Nanobody mutations against the 4-fold beta flower protein

The target is the 4-fold beta flower protein from Campylobacterales: MIKIFYWNGKYFGFIKNGNLFSSTSEYLGWIDNDGTVWNKDGHYVGEQVEENYILRKTNKIKPMSRMPKMTPMSPMSPMSPMNKMGKMGRMGWIDALDDFQNQDN

The starting nanobody, numbered sequentially along its chain, is: QVQLVESGGGLVQAGDSLRLSCAASGRINIIYSMAWFRQAPGKEREFVAAITRLGSSTYYADSVRGRFTISKDNAKNTVNLRMNSLKSEDTAIYYCAAIEDEYELSEIRPSNADYWGQGTQVTVSS

Backbone model:
């Protein structure tokens, strides 16, 4: 299990068995072997960076969508870790986790 | 789920350099860190060096710090150990290991490793 943080250091959620979950174990998408992150609909989100973050290049042409994976069983939520110190802005990159704040419900 | 294959071991003279490689295949997206361990005859397997899978952090045992360098080839899913200024006490079987869980690299133990390679022999003659 690998914990995922916003670039500002706030706890977001976690990766388990290659699947991305919110802090409440809501399934959000998956990570490929090359570190590419996809949402549950198979649309590109960004890249795993420095183990614990997910960022997207602002000038990248988005890859073609992938076939959605089967929804995994929800794991037990881990204890929320302490927030990290925020990182300085990275030119040409944005925090891809903001995509999950845009609720499509 | 993850397979590890070491290469690059051999017989060298004291003071020589050697480069070990560990090729990872399978579901590498579940791996947090990779490490090298070594085991000399009659001794326990001991930690040598570790690197996080995406390369943000490294850690070395005191006995090798300054002589050995762990690095990752992102394009090939390969972790390398460059060993400089080899000594006879560096003689051992070197094992590559992969760890799924998020441990501090300085606290990694053999029991934390989820996957092991077969090992590669390094022999340093005086």
């Amino acid at each position: 299990m690998i914990k995922i943080f916003y670039w500002n250091g706030k706890y977001f959620g976690f990766i388990k068995n290659g699947n991305l979950f919110s802090s409440t174990s809501e399934y959000l998408g998956w990570i490929d072997n090359d570190g590419t992150v996809w949402n549950k609909d198979g649309h590109y989100v960004g890249e795993q960076v420095e183990e614990n973050y997910i960022l997207r290049k602002t000038n990248k042409i988005k890859p073609m969508s992938r076939m959605p994976k089967m929804t995994p069983m929800s794991p037990m939520s881990p204890m929320s870790p302490m927030n990290k110190m925020g990182k300085m802005g990275r030119m040409g990159w944005i925090d891809a986790l903001d995509d999950f704040q845009n609720q499509d419900n | 789920q993850v397979q590890l294959v070491e290469s690059g071991g051999g017989l060298v003279q004291a003071g020589d350099s050697l480069r070990l490689s560990c090729a990872a295949s399978g579901r590498i997206n579940i791996i947090y860190s990779m490490a090298w361990f070594r085991q000399a005859p009659g001794k326990e397997r001991e930690f040598v060096a570790a690197i996080t899978r995406l390369g943000s952090s490294t850690y070395y045992a005191d006995s090798v710090r300054g002589r050995f360098t762990i690095s990752k080839d992102n394009a090939k899913n390969t972790v390398n150990l460059r060993m400089n200024s080899l000594k006879s006490e560096d003689t051992a079987i070197y094992y590559c290991a992969a760890i799924e869980d998020e441990y501090e690299l300085s606290e990694i133990r053999p029991s934390n490793a989820d996957y092991w390679g077969q090992g590669t022999q390094v022999t340093v003659s005086s």

All structures and binding outcomes here are computed predictions, and none has been measured in an experiment.

The first candidate is G26->Q in CDR1, where the binder's glycine hydrogen-bonds through its backbone to target N33. With this mutation, the binder is predicted to grip the target far worse, and the starting design remains the current lead. The variant cannot be placed reliably on the target. Glycine allows backbone angles that other residues disfavor, so the loop may need it to reach N33.

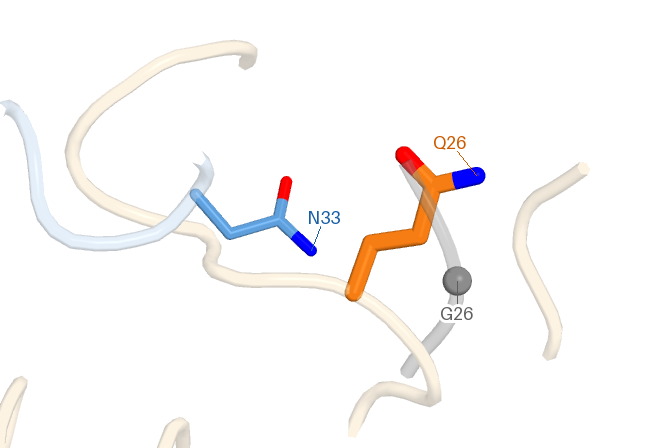
G26->Q is laid onto the earlier design's pose, with the old residue in gray, the new side chain in orange and target N33 in blue. In every panel, a dashed line is a polar contact in that particular model; the discussion ignores those that don't recur across predictions.

I31->N replaces a CDR1 isoleucine that only grazes target I2. The computed outcome for engagement of the target is a large loss, and the mutation is dropped. No dependable binding mode emerges. So light a contact does not explain the result, though the isoleucine may support the binder's own loop in a way that polar asparagine cannot.

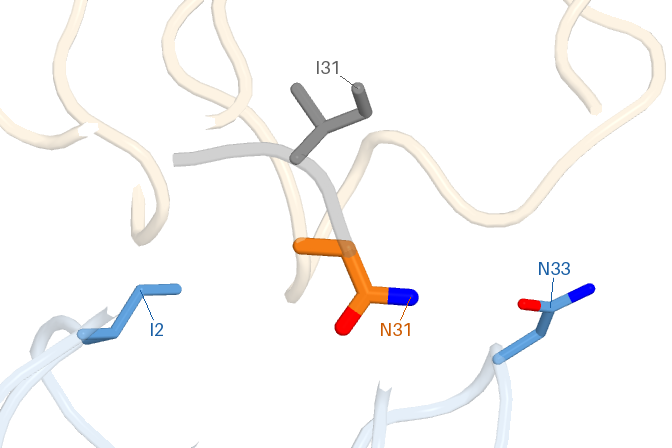
I31->N is laid onto the earlier design's pose, with target I2 and N33.

In CDR3, E102->V changes a glutamate that hydrogen-bonds to target N52 and to the backbone of target K3. When introduced into the binder, it severely impairs predicted binding, so E102 stays. The position of the variant on the target is uncertain. Valine has no polar side-chain atoms, which probably leaves CDR3 without its anchor.

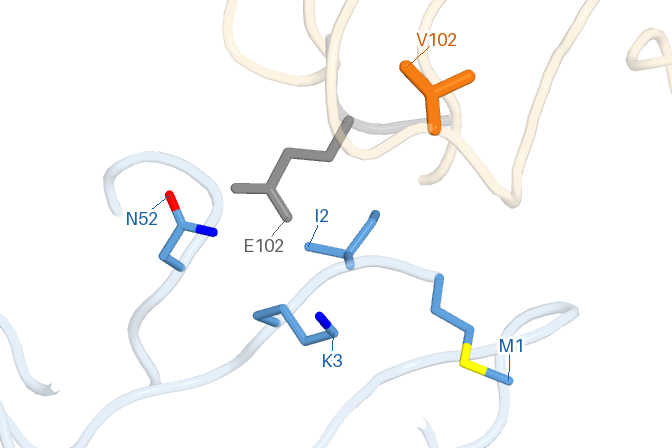
E102->V is shown with target M1, I2, K3 and N52.

In CDR2, R53->Y replaces an arginine that hydrogen-bonds to target Q48. Incorporating it is expected to reduce affinity, and the current lead stands. The tyrosine loses that bond and merely brushes target E51. A rigid ring seems a poor substitute for a long, flexible hydrogen-bond donor here.

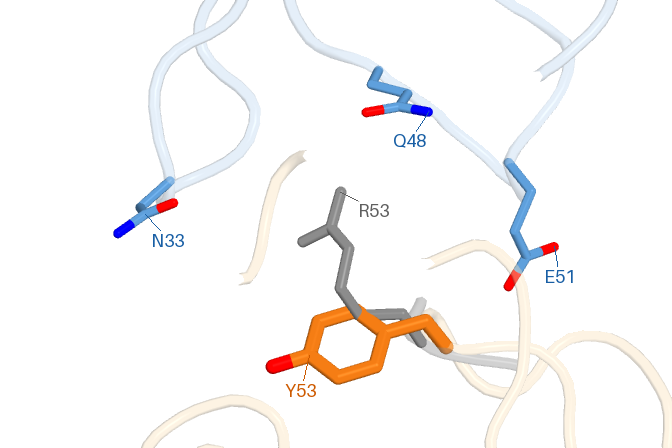
R53->Y is shown with target N33, Q48 and E51.

I28->T alters a CDR1 residue that rests against target N33 and bonds to it through its own backbone. With threonine, the modelled grip is about the same, and the mutation is not carried forward. The backbone bond persists, and a side-chain hydrogen bond to N33 replaces the packing. Binder R53 gains a bond to the N33 backbone, while binder N29 stops packing against N33. These gains and losses plausibly cancel.

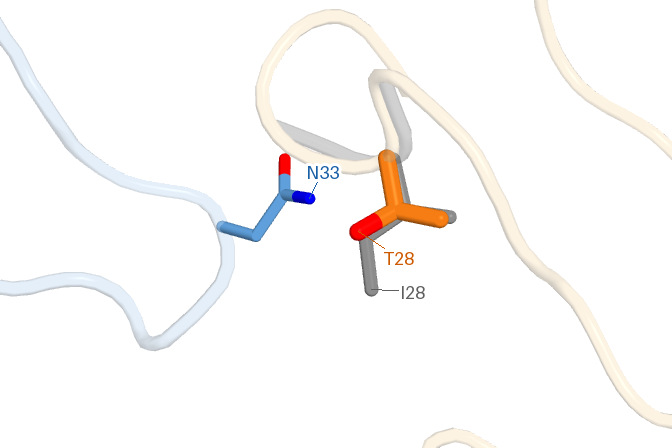
I28->T is shown with target N33.

T52->R changes a CDR2 threonine that both hydrogen-bonds to target E51 and sits against it. The predicted outcome is a loss, so T52 stays. Arginine still touches E51 but forms no hydrogen bond or salt bridge with it, despite the opposite charges. Binder Y32 gains a bond and packing with target N52, and binder E102 now touches target I2. However, binder N29 loses its packing with target N33, and binder D101 its bond to the target M1 backbone. Arginine is probably too long to put a donor where the threonine hydroxyl sits.

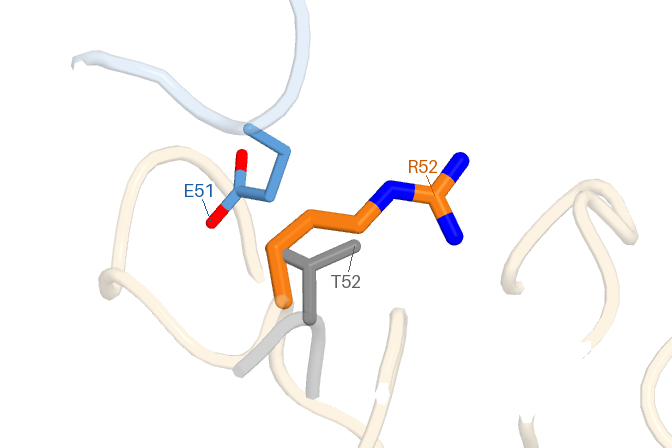
T52->R is shown with target E51.

G26->S puts a small polar side chain on the CDR1 glycine whose backbone bonds to target N33. In this binder, it greatly impairs computed binding and is set aside. The variant has no well-defined placement. Since serine fares much like glutamine, the likely difficulty is having any side chain here.

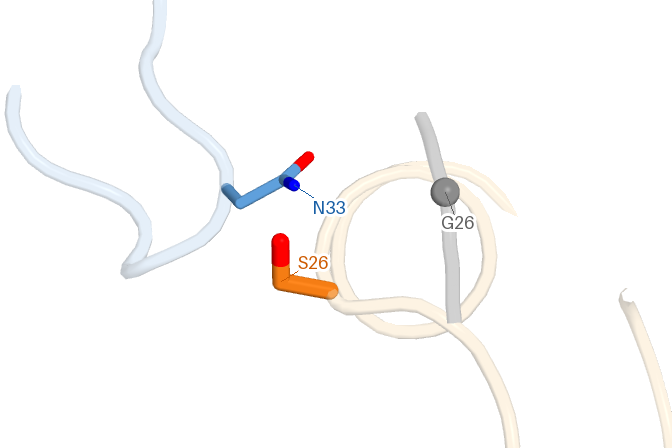
G26->S is laid onto the earlier design's pose, with target N33.

T52->N puts an amide in place of the binder threonine that touches and hydrogen-bonds to target E51. Incorporating it is predicted to reduce affinity sharply, and the starting design is still the current lead. There is no trustworthy complex from which to read contacts. Asparagine and arginine can both donate hydrogen bonds, so threonine's advantage may lie in its branched shape and the exact position of its hydroxyl.

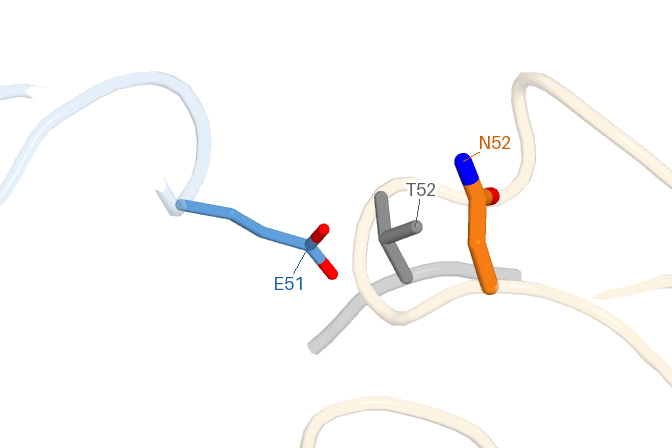
T52->N is shown with target E51.

L54->F changes a CDR2 leucine that lies against target Q48, V49 and E51 and bonds to E51 through its backbone. With phenylalanine, the binder is predicted to grip better, and this candidate becomes the current lead. F54 keeps the backbone bond and the packing with Q48 and E51, and touches target G35 in place of V49. Next to it, binder R53 shifts its hydrogen bond from target Q48 to the backbone of target N33. The broad ring may cover this surface better, and the shift in R53 could also contribute.

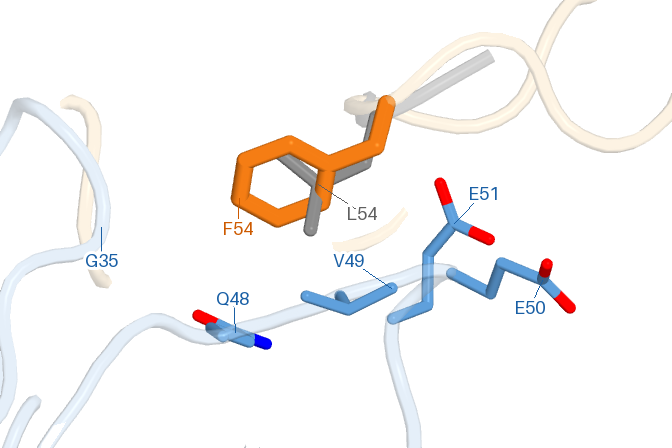
L54->F is shown with target G35, Q48, V49, E50 and E51.

E102->D shortens the CDR3 acid by one carbon. In the current lead, the glutamate hydrogen-bonds to target N52 and the target K3 backbone, and also forms a salt bridge with K3. The computed outcome is an improvement, so the current lead now carries L54->F + E102->D. Aspartate keeps both K3 interactions, settles against target I2 and K3, and makes a backbone-to-backbone bond with target M1. It gives up N52, which binder Y32 now bonds to. The shorter side chain likely draws CDR3 closer to the target's N-terminus while preserving the charge pair.

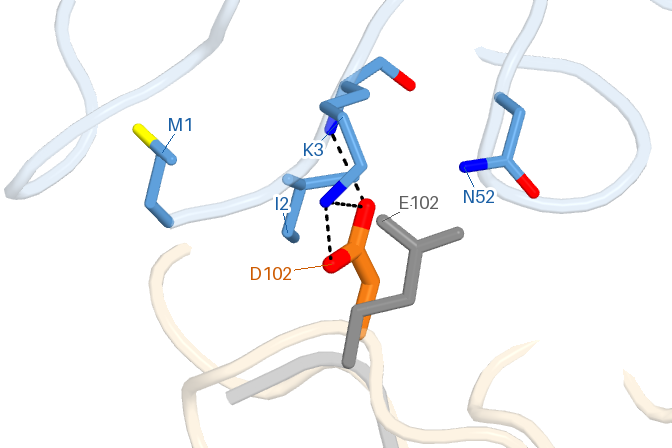
E102->D is shown with target M1, I2, K3 and N52.

G55->I replaces a CDR2 glycine whose backbone hydrogen-bonds to target E51. Introduced into the current lead, it strongly impairs predicted binding and is discarded. The isoleucine makes no consistent contact with the target, and binder S56 loses both its packing with target E50 and its bond to E51. A branched residue probably distorts the turn that holds these groups around E51.

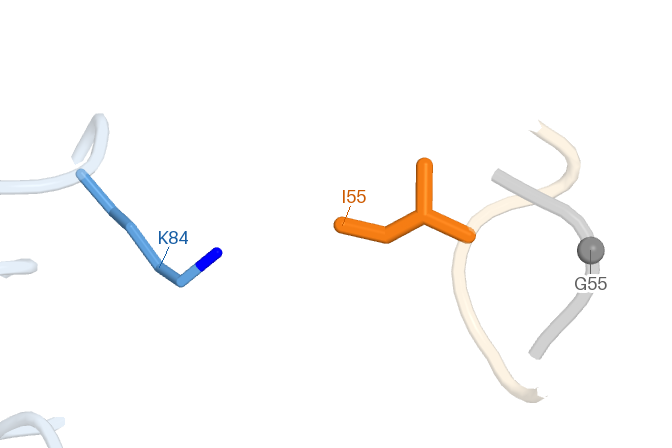
G55->I is shown with the old binder laid onto the new pose, and target K84 drawn.

I31->V trims one carbon from the binder isoleucine that lightly touches target I2. Incorporating it is expected to reduce affinity greatly, so the isoleucine stays. The variant finds no convincing position, and the target contacts again offer little explanation. Together with the asparagine result, this suggests that the full shape of isoleucine matters, beyond its being hydrophobic.

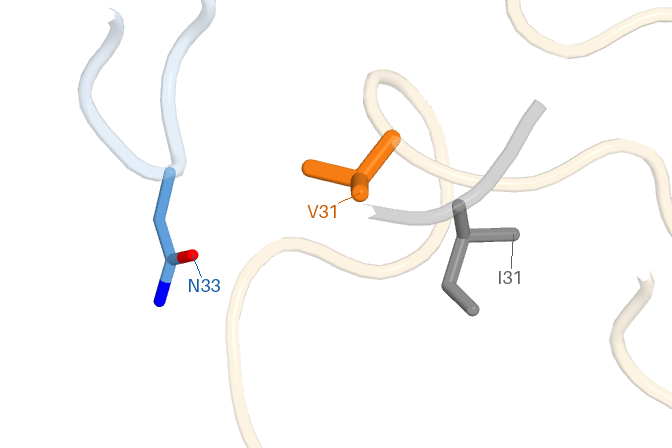
I31->V is laid onto the earlier design's pose, with target N33.

D102->P changes the CDR3 aspartate that bonds to the backbones of target M1 and K3, lies against I2 and K3, and pairs with the charge of K3. With proline, the predicted grip is far worse, and D102 is retained. How this variant would sit on the target is unresolved. Proline lacks both a carboxylate and a backbone NH and restricts the loop's shape, any of which could undo this anchor.

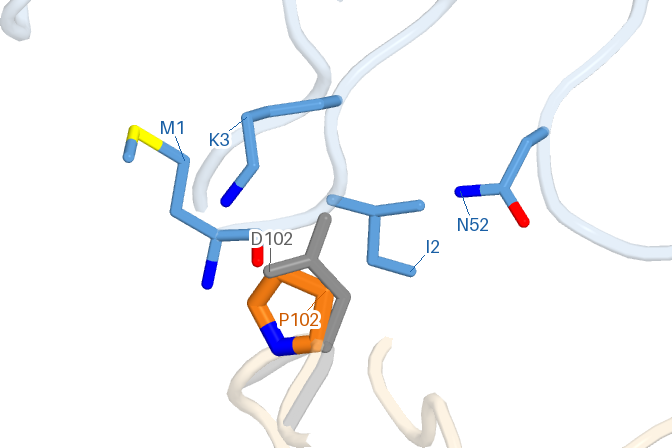
D102->P is laid onto the earlier design's pose, with target M1, I2, K3 and N52.

G26->H places a ring on the CDR1 glycine, which still bonds through its backbone to target N33. The modelled outcome is a large loss, leaving the current lead unchanged. No reliable complex is obtained. Glutamine, serine and histidine differ in size and chemistry yet fare alike, which supports the idea that this loop depends on glycine's backbone freedom or tiny size.

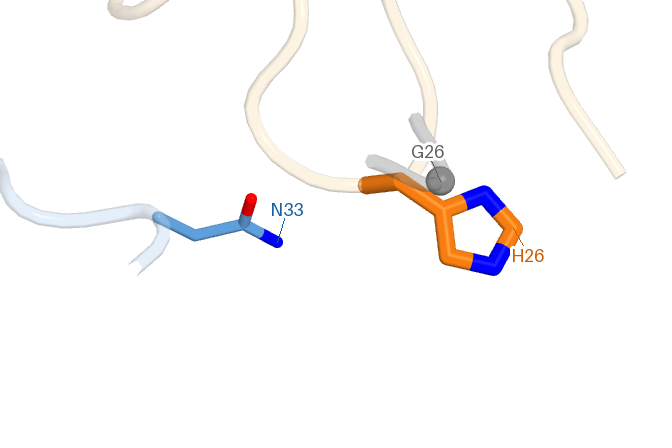
G26->H is laid onto the earlier design's pose, with target N33.

S56->R replaces a CDR2 serine that touches target E50 and hydrogen-bonds to target E51. In this binder, it impairs predicted binding and is not kept. Arginine stays against E50 and adds a salt bridge to it, but the E51 bond disappears, and binder D102 no longer packs against target K3. A flexible charge pair with E50 is apparently worth less than the short hydroxyl's bond to E51.

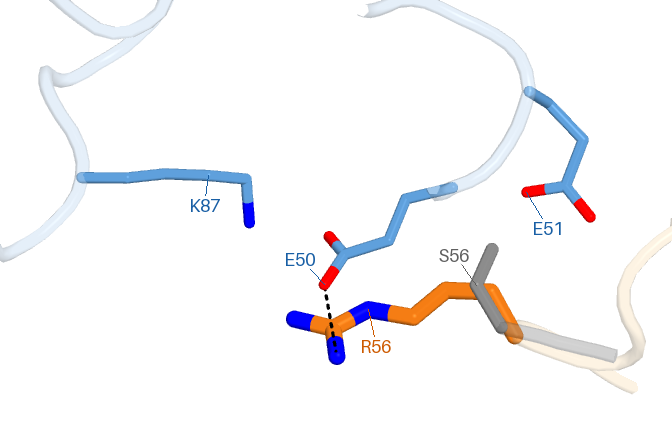
S56->R is shown with target E50, E51 and K87.

R53->Y is now made alongside F54 and D102, where the arginine bonds to the backbone of target N33 and, through its own backbone, to target E51. Incorporating it is predicted to reduce affinity steeply, so R53 remains. The variant has no credible placement. Tyrosine is disfavored in both backgrounds, probably because it cannot reproduce arginine's hydrogen bonding. Crowding beside F54 might account for the larger penalty here.

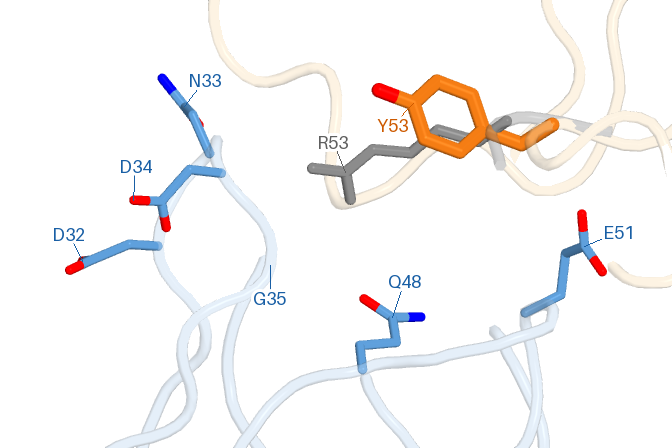
R53->Y is shown with target D32, N33, D34, G35, Q48 and E51.

D102->N swaps in a neutral amide for the CDR3 aspartate that lies along target M1, I2 and K3 and forms a salt bridge with K3. With asparagine, the binder is expected to grip worse, and the mutation is dropped. N102 keeps the bonds to the M1 and K3 backbones and adds one to target N52, but loses the salt bridge and the packing with I2 and K3. As the two residues are nearly the same size, the negative charge is the likely difference.

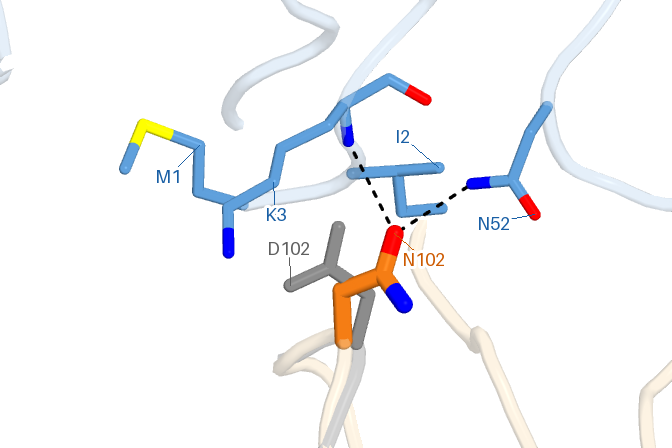
D102->N is shown with target M1, I2, K3 and N52.

The best design overall carries L54->F + E102->D. It is predicted to bind far better than the starting nanobody, and its interface is modelled with confidence.

Its sequence is: QVQLVESGGGLVQAGDSLRLSCAASGRINIIYSMAWFRQAPGKEREFVAAITRFGSSTYYADSVRGRFTISKDNAKNTVNLRMNSLKSEDTAIYYCAAIEDDYELSEIRPSNADYWGQGTQVTVSS

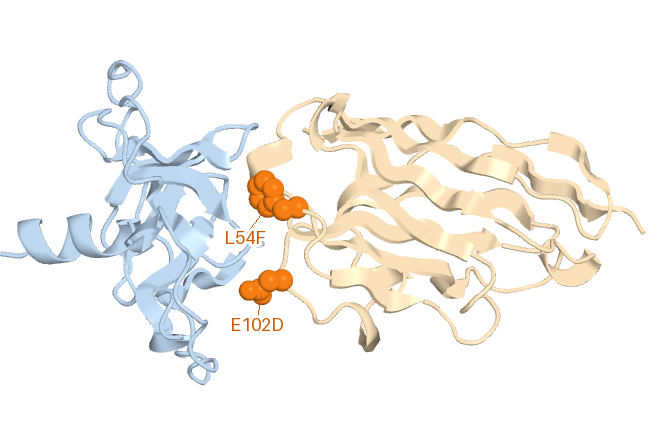
The whole final complex is shown with the target in pale blue, the binder in pale orange and the side chains from L54->F + E102->D as orange spheres.

Against this target, the predictions favor a binder that holds the loop at N33 with CDR1, surrounds E51 with CDR2 and meets the N-terminus with CDR3. In CDR1, binder G26, I28 and N29 bond to target N33 through their backbones, R27 and I30 meet target N17, and Y32 reaches target I2, E51 and N52. Loop shape appears important here: glycine is favored at binder position 26 and isoleucine at 31, while 28 accepts either isoleucine or threonine.

In CDR2, the predictions favor small hydroxyl side chains at 52 and 56 to bond with target E51, arginine at 53, an aromatic phenylalanine at 54 against target Q48 and E51, and glycine at 55. In CDR3, where D101 bonds to the target M1 backbone, they favor a short acid at 102 to pair with target K3. They argue against replacing the interface glycines, trimming binder I31, putting tyrosine at 53, removing the charge at 102, or exchanging the CDR2 hydroxyls for larger polar groups, even when an arginine seems to match a nearby target glutamate.